Biochemist: The target is a bacterial nucleotidyltransferase family protein. Its sequence is: MLIALLDAKAEFVLVGGWAVVLYGHVRSTDDMDIFVRASPENSERVYAALEAFGAPLRTHGVHARHFANEGDAYRFGVAPLKVEILTKISGVSFVEALQGSRTFELDGYQVPYIGKAALIANKKSAARYKDLADVEELERLPGD

The starting design is a 64-residue minibinder: RIFRREDVKIEEKDGKIFMSYEGAAIFYDKKKGTLELFPEDPNDPDQYKDLPAMYVILQDLYGQ

Folding the sequences together gives this model.
Amino acid sequence: MLIALLDAKAEFVLVGGWAVVLYGHVRSTDDMDIFVRASPENSERVYAALEAFGAPLRTHGVHARHFANEGDAYRFGVAPLKVEILTKISGVSFVEALQGSRTFELDGYQVPYIGKAALIANKKSAARYKDLADVEELERLPGD
Amino acid sequence: RIFRREDVKIEEKDGKIFMSYEGAAIFYDKKKGTLELFPEDPNDPDQYKDLPAMYVILQDLYGQ
């Protein structure tokens, strides 16, 4: 999925459980949470990536402008390989998510993930039991 | 170091997939729908970056 987004030149950042792993809190996660910029142009790029990946877009009623505005998450696949496309996250704008963002390498691609401060802010705003546990570990670990 | 797909070792038996790369490992049980992550050194920042790259490969192969 992430390579398809990069090939389509979609604007996105990895968030959620895999971002927590990337900052050194290794724990199981059931999905890949992808935060995309909500715009008409980016929605078309995200749609093209999803189509190239083989997501069940027609069955789910997803169209090229589906991600143009902030709305409910689009989810597909089965645990632990689920994909979640988010046009909004709690307490953090897309621009804020890019602040302090970092990358990991995959097959010569640089995959972006949410900045650490923004990740902590997102989880504090969501304030579920699991999110607060993640905040505790993230604040304890070095700020690399 | 550069993460390369061809350097990832993948074994599948009885619906269980074991992936390894530079001492890091992922265990995927298709039947249970579970994922277990095994860093070689949880204090090594490079190990954290290998695990999500390995997961992307797993998702591309088994996620549809």

Where does it sit?

Structural biologist: On a largely hydrophobic surface that includes target W18, L22, V26, L81, F104 and L106. The binder's helix supplies most contacts, helped by its strands and loops. All structures and binding changes here come from a computer model's assessment of predicted interfaces, not from measurement.

Biochemist: Binder L37, on a strand, touches target W18 and V26. What does L37F do?

Structural biologist: That mutant is expected to be a weaker binder. The ring keeps those partners and reaches target R27 and S28, but may be too bulky beside that loop.

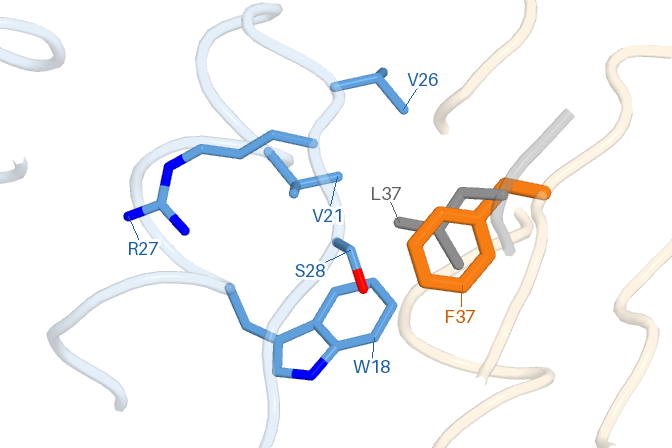
L37F near target W18, V26, R27 and S28, with the old side chain gray, the new one orange and target residues blue. The close-ups each come from a single predicted structure, whose polar contacts are dashed; some don't hold up in repeat predictions, and the text doesn't count them.

Biochemist: In the helix, P52 rests against target W18, L22 and F104. How about P52W?

Structural biologist: A weaker binder is expected. Tryptophan also reaches target L2, L14 and M32, but the binder's N-terminal loop loses contacts with target E105 and D107. Its bulk may shift the binder.

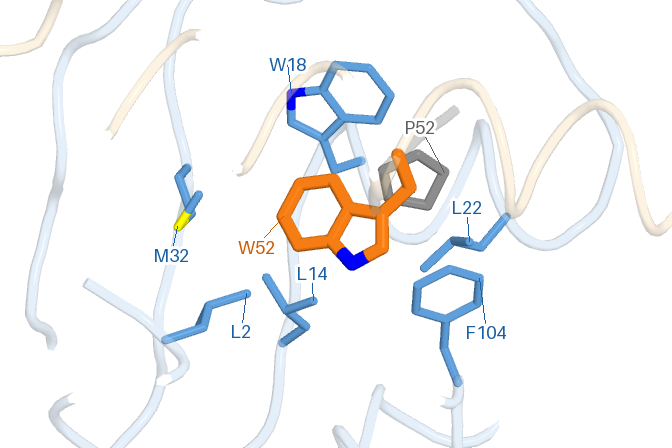
P52W among target W18, L22, M32 and F104.

Biochemist: R5 makes a backbone hydrogen bond to target D107, and L58 touches target L81. What about R5I+L58D?

Structural biologist: It is expected to be a far weaker binder, with no reliable placement on the target. A charge beside hydrophobic L81 could be costly, though either mutation may be responsible.

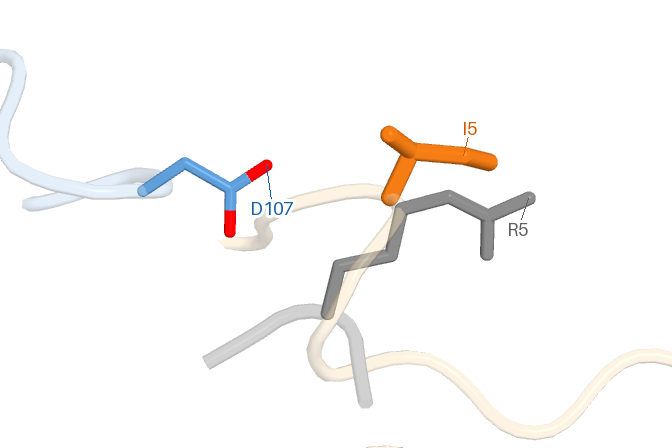
R5I near target D107, with the mutant laid onto the earlier design's pose.

Biochemist: A53 touches target F104, and Q59 hydrogen-bonds to target L81's backbone. And A53M+Q59W?

Structural biologist: The prediction is a weaker binder. Methionine meets target L106, and tryptophan lies against target F53, F76 and L81 through V83. Losing glutamine's hydrogen bond and some N-terminal loop contacts may outweigh that packing.

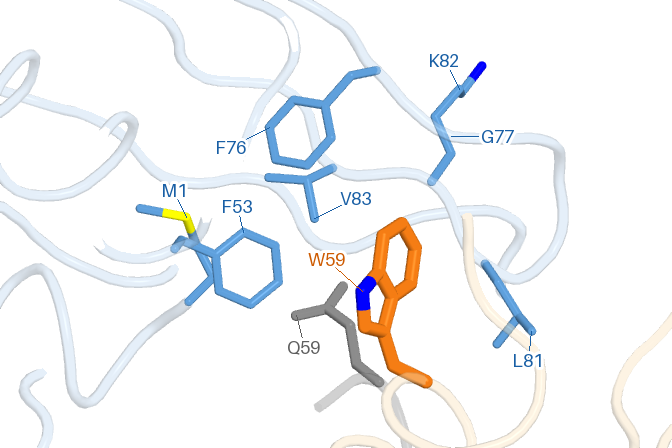
Q59W near target F53, F76, L81 and V83.

Biochemist: L51A+Q59H changes that glutamine along with a leucine touching target V26. What happens?

Structural biologist: This too is expected to be a weaker binder. Histidine keeps the hydrogen bond and contacts target F53, L81 and V83, while alanine only grazes target W18 and V21. Lost leucine packing may matter, but the effects aren't separated.

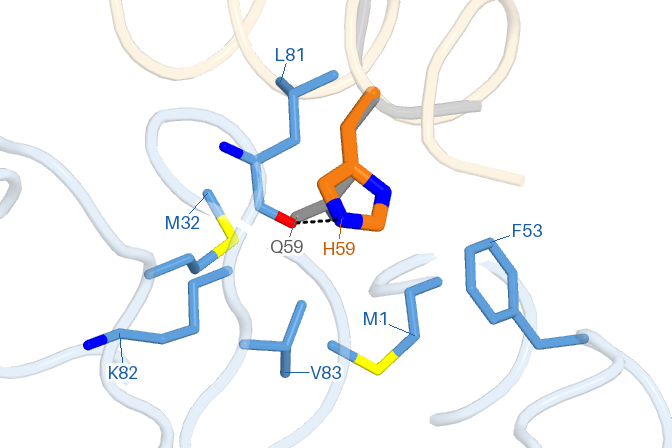
Q59H near target F53, L81 and V83.

Biochemist: What if P52, against target W18, L22 and F104, gets the mutation P52A?

Structural biologist: That is expected to be a stronger binder, and it becomes the baseline. Alanine keeps the same partners, binder L37 and Y48 reach target V21, and binder K49 hydrogen-bonds to target T103's backbone. Alanine probably suits the helix better than proline while fitting where tryptophan crowds.

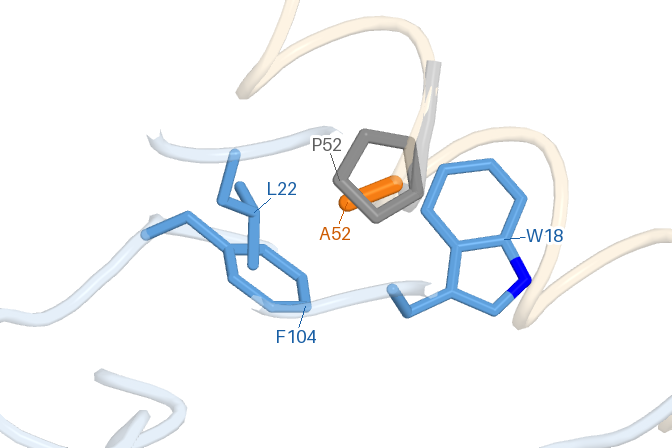
P52A beside target W18, L22 and F104.

Biochemist: Besides making that bond, K49 touches target F104. How does K49P fare?

Structural biologist: Predicted binding is about the same, so the baseline stays. Proline keeps the F104 contact without the hydrogen bond, suggesting that bond adds little.

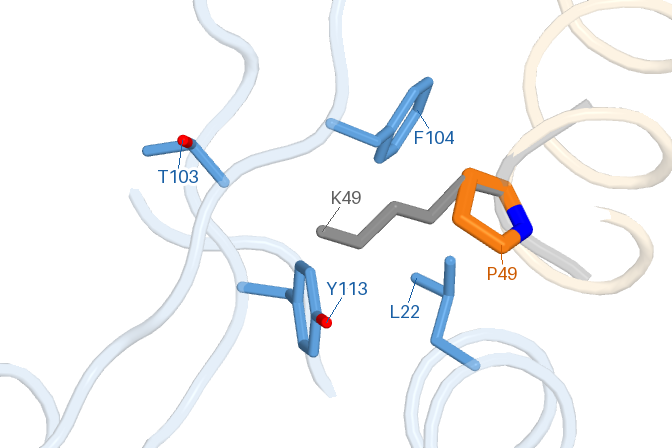
K49P near target T103 and F104.

Biochemist: A52 sits against target W18, L22 and F104, and I57 against target L106. What of A52P+I57M?

Structural biologist: A far weaker binder is expected. Proline keeps alanine's partners, but methionine finds no stable contact, and the binder's N-terminal loop loses its hold on target L106 and D107. Those losses may compound the cost of restoring proline.

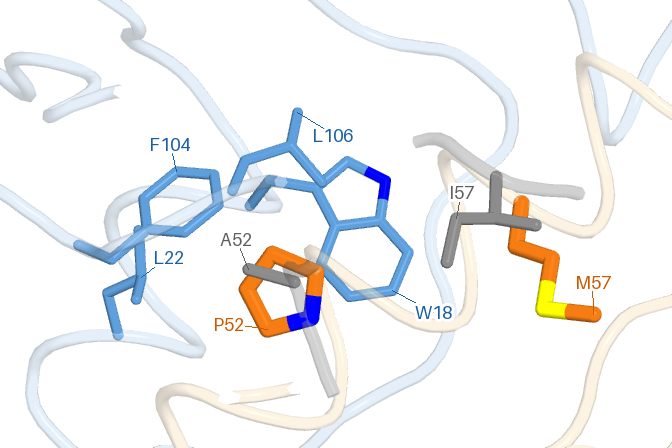
A52P+I57M near target W18, L22, F104 and L106.

Biochemist: L58 leans on target L81. Does L58V matter?

Structural biologist: Little change in binding is predicted, and it isn't kept. Valine still reaches L81, so a smaller hydrophobic side chain seems sufficient.

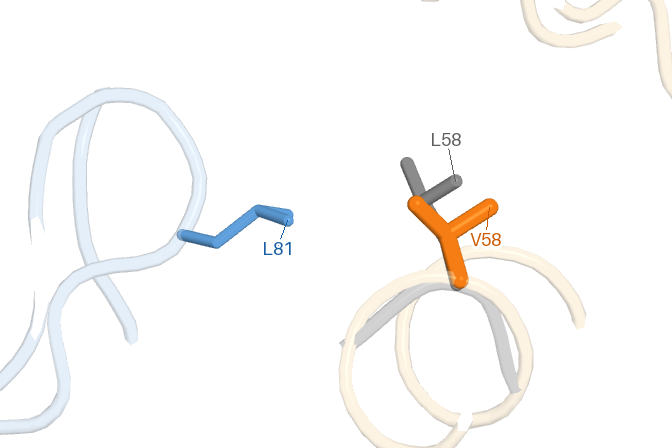
L58V beside target L81.

Biochemist: K49 contacts target T103 and F104, while V56 touches target L2, F104 and L106. What about K49P+V56I?

Structural biologist: This mutant is expected to be a stronger binder, and both mutations join the baseline. Proline stays against F104, isoleucine adds target I3, and binder Q59 gains contact with target F53 and a hydrogen bond to target M1's backbone. Since K49P alone was neutral, fuller packing by isoleucine probably explains the gain, though the two could cooperate.

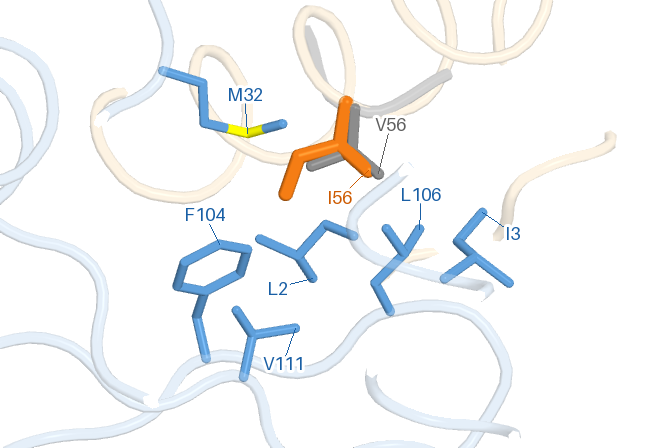
V56I among target L2, I3, F104 and L106.

Biochemist: Along with that bond, Q59 now touches target M32, F53, L81 and V83. And Q59W alone?

Structural biologist: It is expected to be a far weaker binder. Tryptophan gains target F76 but gives up M32 and the bond to M1. The spot seems to suit a slimmer side chain with a polar tip.

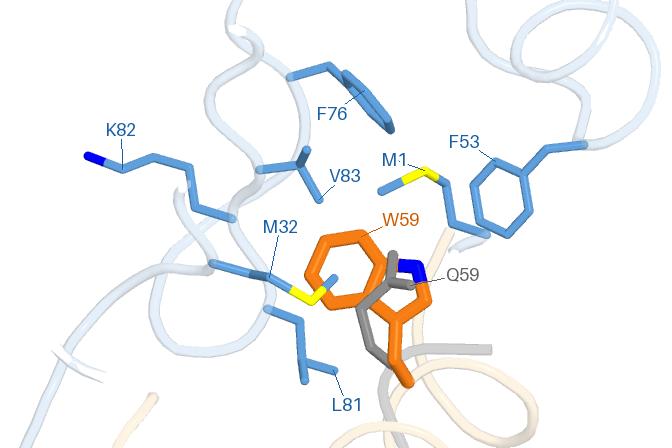
Q59W near target M1, M32, F53 and F76.

Biochemist: In this baseline, R5 forms a salt bridge with target D107. What does R5K do?

Structural biologist: Expected binding stays level, and arginine remains. Lysine contacts D107 and makes a backbone hydrogen bond to it, perhaps offsetting the lost salt bridge.

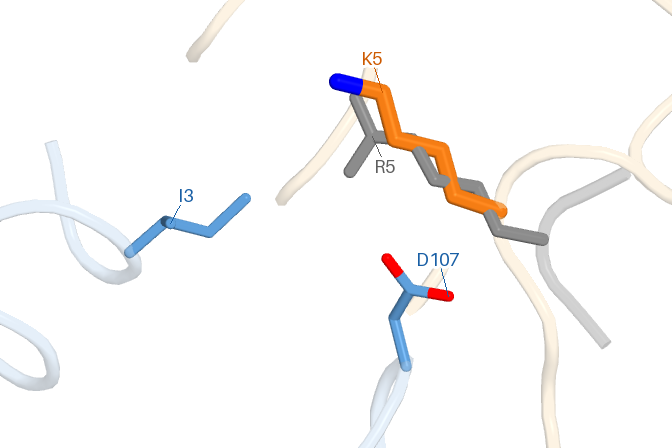
R5K near target I3 and D107.

Biochemist: I2 touches target E105, and L37 touches target W18, V21 and V26. How about I2N+L37I?

Structural biologist: A comparable binder is predicted, so neither is kept. Asparagine still meets E105, and isoleucine holds W18 and V26 but not V21. Position 37 seems to accept a leucine-sized replacement better than a ring.

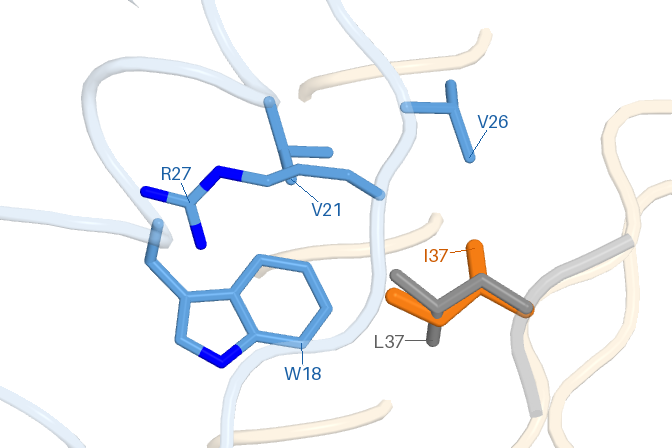
L37I near target W18, V21 and V26.

Biochemist: P39, in a loop, lies against target V26. What happens with P39V?

Structural biologist: Predicted binding hardly moves, and proline stays. Valine covers V26 too, so the proline ring appears dispensable.

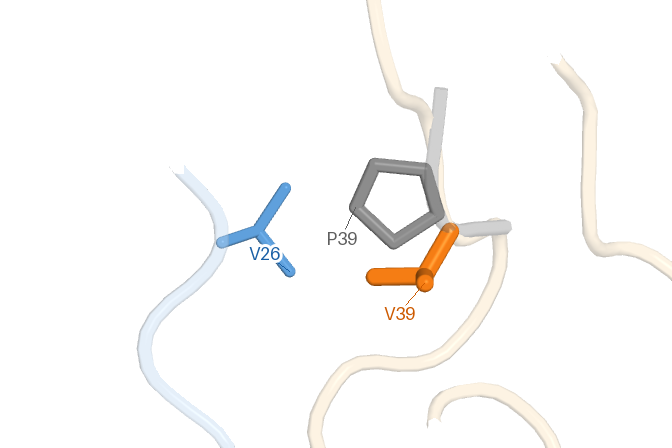
P39V beside target V26.

Biochemist: P39V+D46E pairs that mutation beside target V26 with one at a helix residue lacking any stable target contact. The result?

Structural biologist: It is expected to match the baseline roughly, and isn't adopted. Valine touches V26, while glutamate finds no lasting partner, which probably explains its lack of effect.

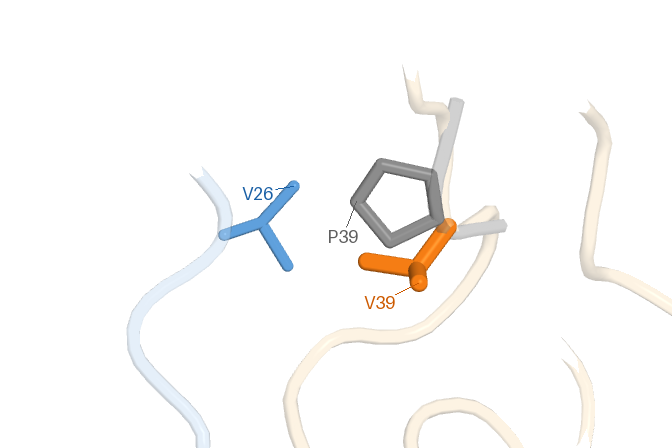
P39V, from P39V+D46E, beside target V26.

Biochemist: Back at Q59, with its bond to target M1 and its hydrophobic neighbours, what about Q59L?

Structural biologist: A weaker binder is expected. Leucine retains target M32, L81 and V83 but loses F53 and the hydrogen bond. That again suggests glutamine's amide contributes something packing alone doesn't replace.

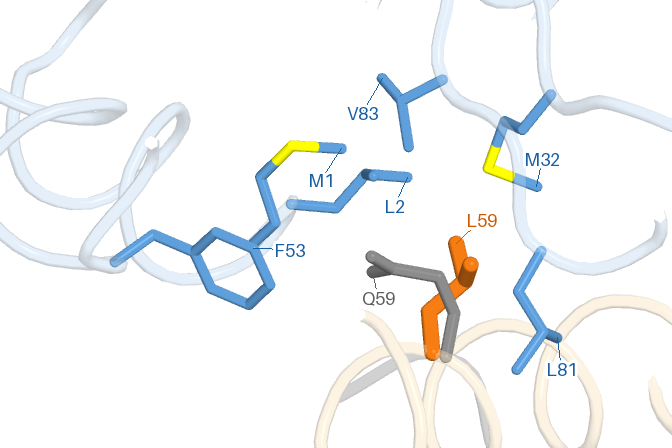
Q59L near target M1, M32, F53, L81 and V83.

Biochemist: I2 and F3 touch target E105 and L106, respectively. How does I2N+F3L do?

Structural biologist: No real change in binding is predicted, so the baseline holds. Asparagine keeps E105, while leucine leaves L106 and bonds backbone to backbone with target D107. Binder A53 picks up L106, possibly compensating.

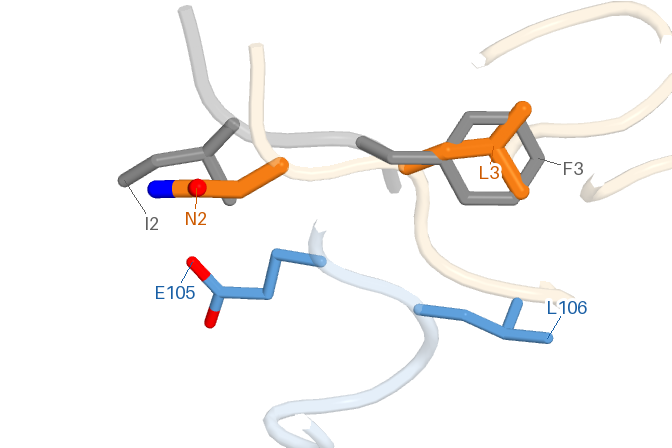
I2N+F3L beside target E105 and L106.

Biochemist: And I2N+Y21F? I2 meets target E105, while Y21, on a strand, has no consistent target partner.

Structural biologist: The mutant is expected to be a similar binder, and isn't carried forward. Asparagine stays against E105 and phenylalanine makes no stable contact, so position 2 apparently needn't be hydrophobic.

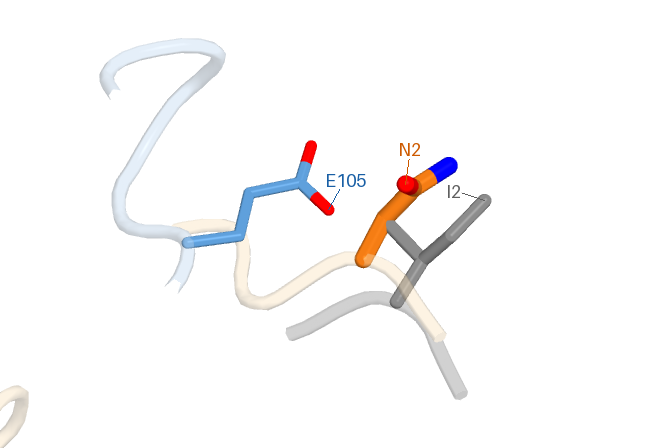
I2N beside target E105.

Biochemist: Which design is best overall?

Structural biologist: The one carrying K49P+P52A+V56I. It is expected to be a far stronger binder than the start, and its interface is predicted with confidence. Its sequence is: RIFRREDVKIEEKDGKIFMSYEGAAIFYDKKKGTLELFPEDPNDPDQYPDLAAMYIILQDLYGQ

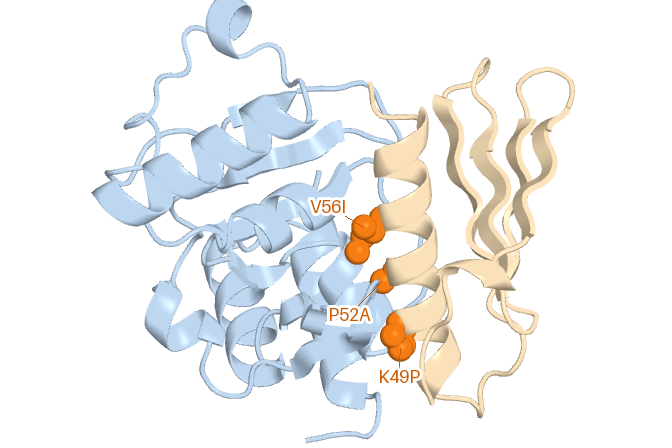
The final complex, with the target pale blue, the binder pale orange and side chains that differ from the start as orange spheres.

Biochemist: So what does this target want from a binder?

Structural biologist: The predictions favor a closely fitting, mostly hydrophobic helix. That means small alanine at 52 against target W18, L22 and F104, isoleucine at 56 against target L2, I3, F104 and L106, and glutamine at 59, which both packs and bonds to the target's backbone. Binder Y28, Y48 and Y55 supply aromatic contacts, though no mutant tests them.

They also favor keeping aliphatic side chains at binder 37 and 58, and probably L51 and I57, whose replacements appear only in paired mutants. Binder positions 2, 3, 39 and 49 tolerate the substitutions tried, and 5 takes arginine or lysine.

They disfavor proline or tryptophan at 52, phenylalanine at 37, tryptophan or leucine at 59, and possibly a charge at 58. Bulky rings reach more of this target, yet at 37, 52 and 59 they are expected to make weaker binders.